# Side-chain recognition between a minibinder and a DUF3887 protein

The target is a DUF3887 domain-containing protein from Cerasicoccus: MKTFLALFSALTLFALSAVADSAPPPSVNTQLDVLLDAIQANDIAKFHSVCDQEMIKAMTPETLKKVSTQIAGPLKAGYDKQYWGMLNRPSGNHAYYWKLHFSSKPDHDLLAEMWIVDGKVAGFYLR

The starting design is a 90-residue minibinder: QLFLEFQKKYKDYDTENVFFNPFADEYPDPDDPKKSYVDYSLIVFDKKKNKLTQYVMTYDAKDANEESEKEFIDEAKEIIKEIIEEEKKQ

Modelled complex:
């Protein structure tokens, strides 16, 4: 057993784990595809179509344009999604994770994080 | 600055079956608009076990500095080491 006796200035330290199914729910996979297609096309209406109201307010046309400028090319050139699983948040949100691998940028994988609340996308992060 | 360097370097710790992704988020206190927090996270995916884990250290944003970054980086390195060692035993 390893015991670490160090003073931390952190307020909390915790871990959250899940053993996931091999695939996301089909509806969640569809929602991710819609978001990625919207980024490829710089299509704000398509992006918003799967989002809740708070996410609609957060994703402005200007923000989408910046994301699209950075990754639409790699997305169009070919990419793969590797589903990692879902974590249940204390708030009741479900956070879903994929590794995105781009054939044009094989050393620059991104982690896609998508939050689902009441069947709508409530958050989306490319890490 | 230390955290950004960590993010660049520690994608190289991935093994054939275990993948790591460190990131940080800042968010306001829902009950006090004058306060905010920083979460430093390490996401770990074990493909063989099909297990996803998120480790989080949370700091008051005013305390988010090189010392807090080093604290998280040191803890994350230890977690990575232990996970890789456990994988080799199985």

The binder's third strand pairs, backbone to backbone, with the target's L11–A20 stretch. Binder side chains also meet a largely hydrophobic patch formed by target W84, L87, Y97 and L111, with target R89 and R127 nearby. All structures and binding outcomes here are computed, not measured. Each step mutates the best design so far, and mutations always refer to binder residues.

## Step 1: Q54N/E82V

Introduced into the starting design, Q54N/E82V is predicted to be neutral for binding. The shorter N54 keeps its backbone pairing with target L16 but loses the hydrogen bond to target R89, which thus appears dispensable. Binder position 82, in the second helix, makes no lasting contact either way.

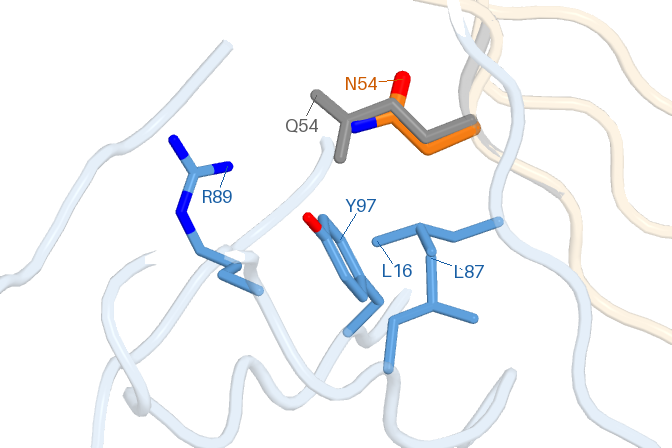
Q54N near target L16 and R89, with the old side chain gray, the new one orange and target residues blue. In every panel, a dashed line is a polar contact in that particular model; a bond that most other predictions lack is treated as absent in the text.

## Step 2: Q54E/E71K

In terms of predicted binding, Q54E/E71K is neither a gain nor a loss. E54 forms a salt bridge with target R89, while helix position 71 leaves target F8 and backbone bonds from binder T58 to target L11 and T12 disappear. These effects may cancel.

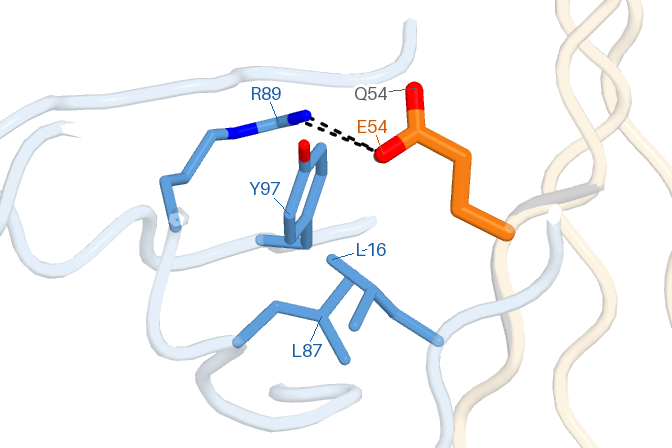
Q54E near target L16, L87 and R89.

## Step 3: L52E/Q54L

Relative to the starting design, L52E/Q54L makes the modelled interaction far weaker, and no reliable complex emerges. Binder L52 normally nestles against target W84, G85, L87 and Y97. Burying a carboxylate there is probably costly, although the mutations are not tested separately.

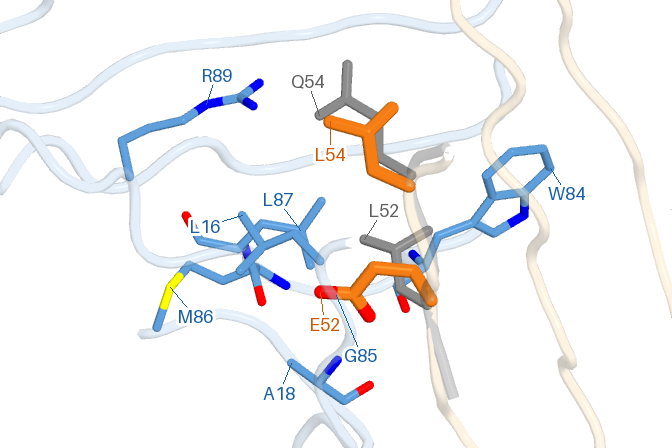
L52E/Q54L laid onto the earlier pose, near target W84, L87 and R89.

## Step 4: K51M/M57V

Predicted affinity following K51M/M57V is essentially unchanged. In the third strand, M51 only grazes target V19, where lysine rested, and V57 preserves the contact with target L13. Binder T58 loses its backbone pairing, while binder F23 gains contact with target L111.

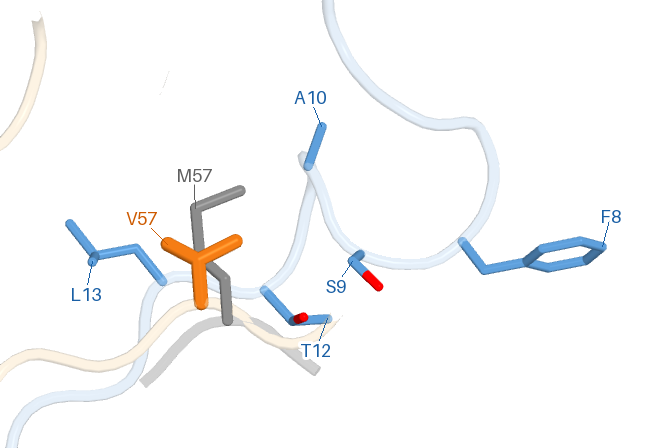
M57V near target T12 and L13.

## Step 5: F19Y/L52N

With F19Y/L52N, the binder is expected to bind far less strongly. Its placement becomes uncertain. Both original side chains touch target W84, and both replacements add polarity, suggesting that this surface prefers hydrocarbon partners.

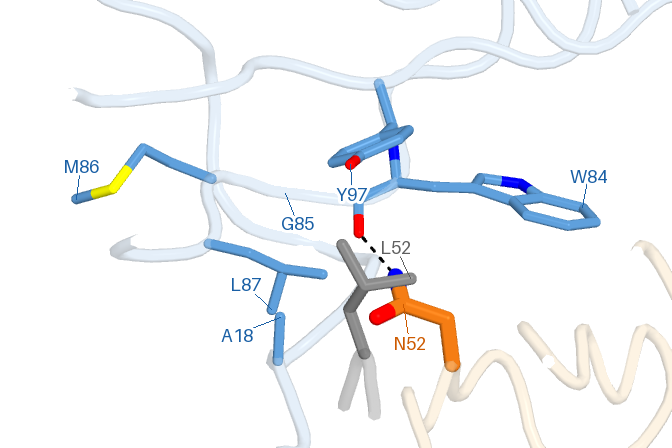
L52N near target W84, L87 and Y97.

## Step 6: T53V/E71L

T53V/E71L is a predicted setback for binding. Valine matches threonine's shape and still touches target S17, but lacks the hydroxyl that hydrogen-bonds to it. L71 leaves target F8, and binder I43 loses target W84. The missing hydrogen bond may contribute, since other replacements at 71 occur in neutral variants.

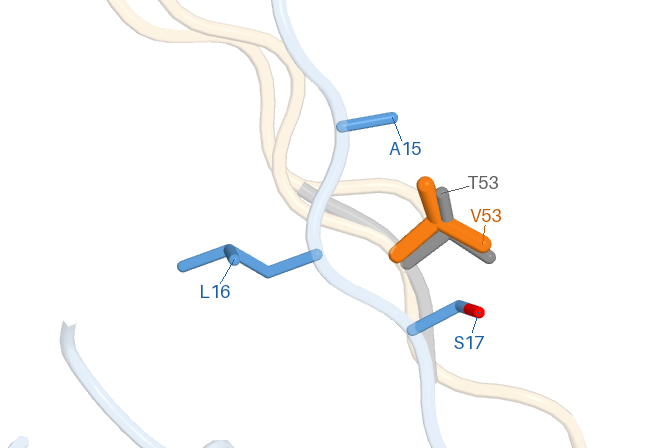
T53V near target A15, L16 and S17.

## Step 7: F45E/D60S

In modelled binding, F45E/D60S is a large step backward, leaving no dependable binding geometry. Binder F45, in the second strand, lies against target W84, whereas binder D60 only brushes target L11. Exchanging an aromatic ring for a charge is the likelier cause.

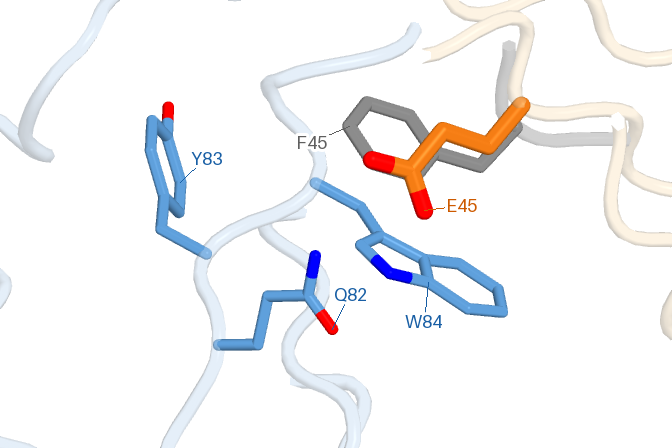
F45E near target Q82, Y83 and W84.

## Step 8: K47E/Q54E

Relative to the starting design, K47E/Q54E makes the predicted interaction stronger. In a binder loop, E47 hydrogen-bonds to target Q82, which lysine scarcely reached. E54 again forms the salt bridge with target R89, this time without the losses of step 2. Either may help, and both are carried forward in the best design so far.

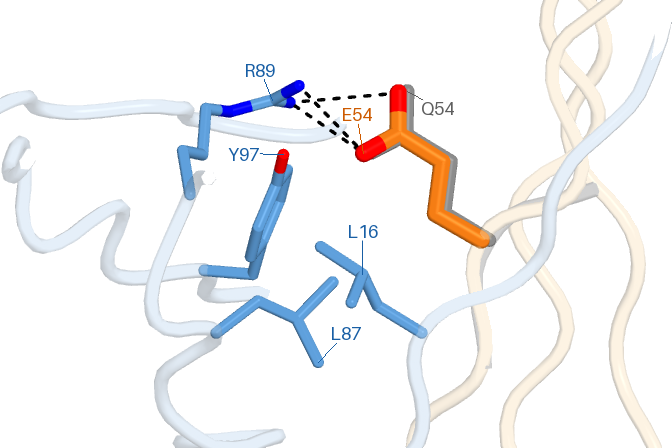
Q54E near target L16, R89 and Y97.

## Step 9: Y55D/Y59L

Computed affinity following Y55D/Y59L turns out lower. Binder Y55 covers target A15, but aspartate hardly reaches it, and the hydrogen bond from binder T53 to target S17 is lost. L59 picks up target L11, apparently too little to compensate.

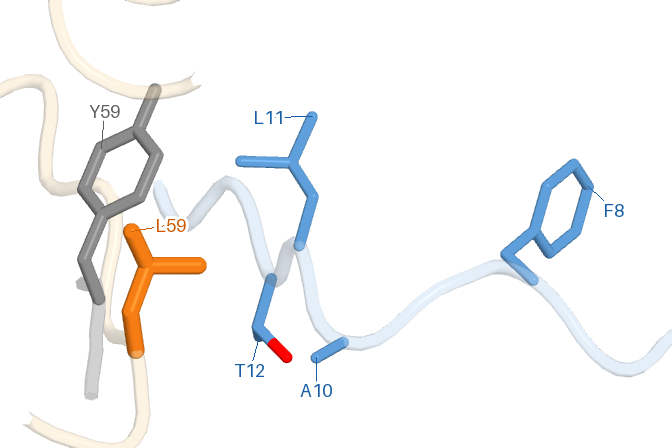
Y59L near target A10, L11 and T12.

## Step 10: L52P/E54D

Carrying L52P/E54D, the binder is expected to bind much less strongly. No credible complex results. Proline lacks the backbone NH used in strand pairing, here with target A18, and cannot fill leucine's space. The shorter D54 may also reach target R89 less easily.

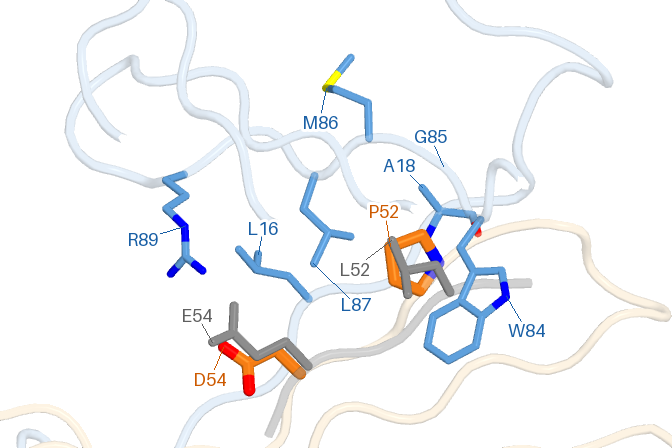
L52P/E54D laid onto the earlier pose, near target A18, W84 and R89.

## Step 11: F23E/E47H

F23E/E47H is a major setback for predicted binding. The binder shifts, and position 23, in the first strand, trades contact with target R127 for a salt bridge to target R89 and a hydrogen bond to target Y97, close to the like-charged target E113. H47 exchanges target Q82 for target W84. Binder D25 loses its salt bridge to target R127, and binder I43 leaves target W84 and L111. The new polar contacts seem a poor substitute.

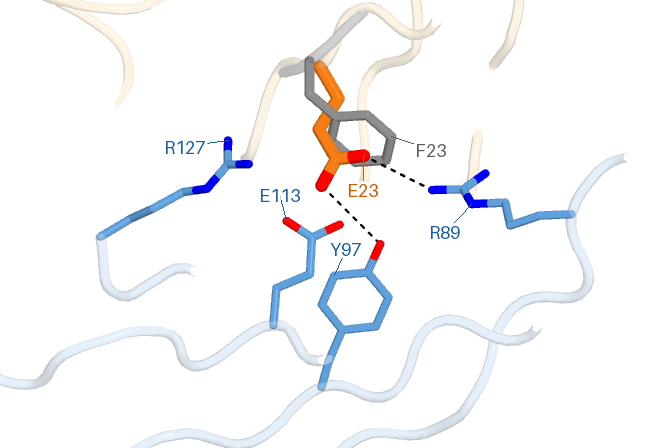
F23E near target R89, Y97, E113 and R127, with the old binder laid onto the new pose.

## Step 12: I43M/E54L

In terms of predicted binding, I43M/E54L improves on the best design so far. The longer, flexible M43, in the second strand, retains target W84, Y97 and L111 and also reaches target L87. L54 gives up the salt bridge to lie against target L87 and R89. Fuller hydrophobic coverage plausibly explains the gain, though neither mutation is isolated. Both are carried forward.

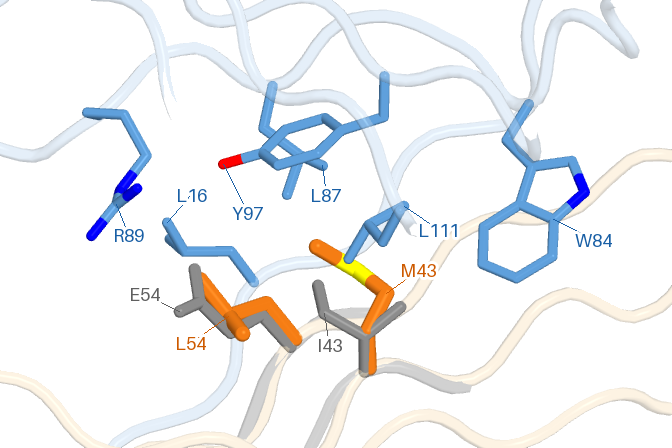
I43M/E54L near target W84, L87, R89, Y97 and L111.

## Step 13: E47I/L52V

Relative to the best design so far, E47I/L52V makes the computed interaction far weaker. The binder finds no well-defined position. Isoleucine cannot reproduce the hydrogen bond to target Q82, and valine may be too short for the space beside target W84 and L87. Hydrophobicity alone may not suffice at 52.

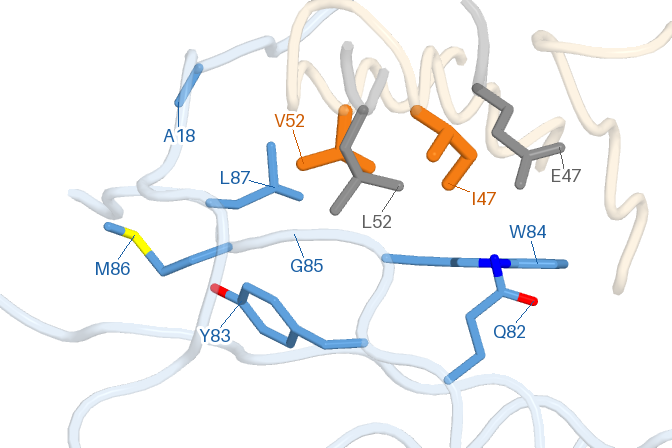
E47I/L52V near target Q82, W84 and L87.

## Step 14: V56F/E71Q

Predicted affinity following V56F/E71Q stays about the same. F56 keeps the pairing with target F14 and extends to target L16, while Q71 abandons target F8 and S9. The added contact may offset the losses.

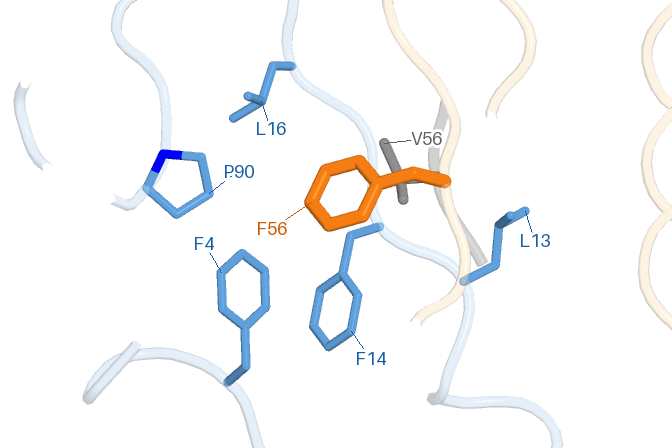
V56F near target F14 and L16.

## Step 15: L52K/E75Y

With L52K/E75Y, the binder is expected to bind far less strongly, and its docking is unresolved. Lysine would bring a charge into the hydrophobic patch around target W84. Binder E75 touches target F8 from the second helix, but the effect of tyrosine there cannot be separated.

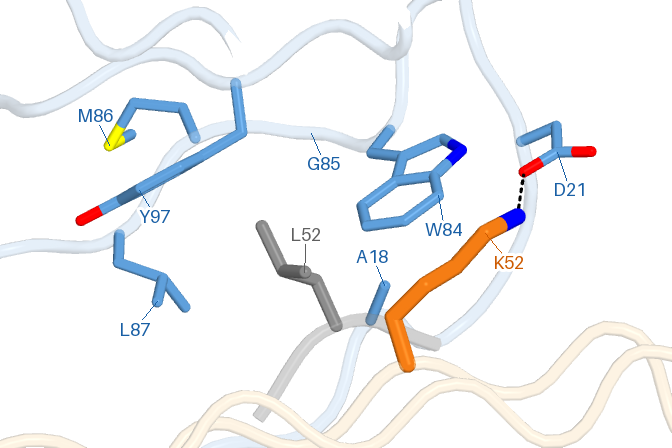
L52K near target W84, L87 and Y97.

## Step 16: V56T/Y59F

V56T/Y59F is a neutral change for predicted binding. T56 preserves both backbone pairing and side-chain contact with target F14. F59 lies against target S9 and A10 as tyrosine does, so the hydroxyl appears unnecessary.

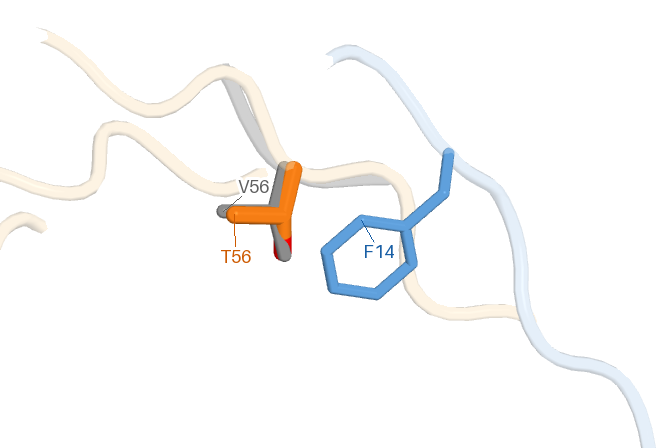
V56T beside target F14.

## Step 17: F23D/Y59K

In modelled binding, F23D/Y59K falls far behind the best design so far, yielding no trustworthy arrangement. Charges replace the binder rings that cover target L111 and R127 (F23) and target S9 and A10 (Y59). Together with step 11, this suggests that an acid suits position 23 poorly, although K59 may contribute.

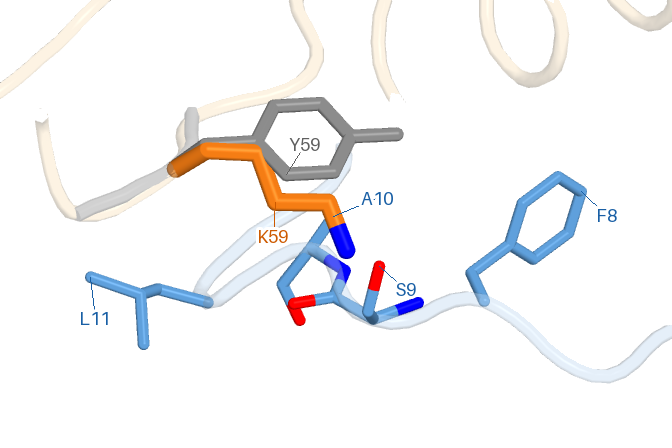
Y59K laid onto the earlier pose, near target S9 and A10.

## What the target wants from a binder

The best design overall comes from step 12 and differs from the start by I43M/K47E/Q54L: QLFLEFQKKYKDYDTENVFFNPFADEYPDPDDPKKSYVDYSLMVFDEKKNKLTLYVMTYDAKDANEESEKEFIDEAKEIIKEIIEEEKKQ

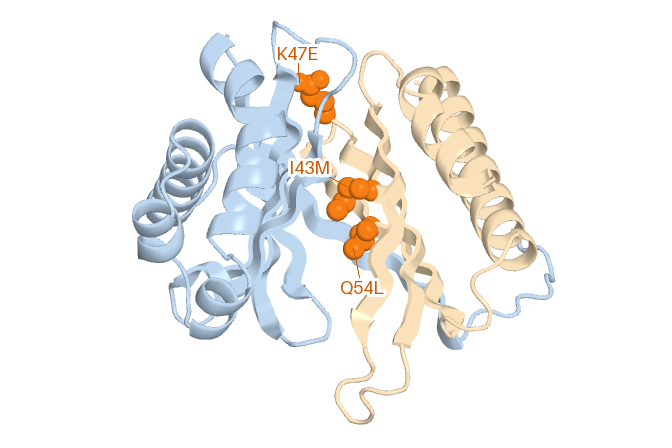
The final complex, with the target pale blue, the binder pale orange and the changed side chains as orange spheres.

The predictions favor a binder strand paired along target L11–A20, together with hydrophobic cover over target W84, L87, Y97 and L111. Binder L52 appears central, since every variant replacing it fares far worse, though always with a second mutation. Around it, the favored combination is aromatic F19, F23 and F45, a long nonpolar M43, and L54. Position 54 also accepts polar side chains, so a salt bridge to target R89 is optional.

At the edges, the favored design uses hydrogen bonds from binder E47 to target Q82 and binder T53 to target S17, a salt bridge from binder D25 to target R127, and the Y55 ring over target A15. Binder positions 51, 56, 57 and 71 tolerate some variation, and 59 accepts either tyrosine or phenylalanine. The predictions argue against acids at 23, 45 and 55, and against charged, polar, shorter or proline replacements for L52.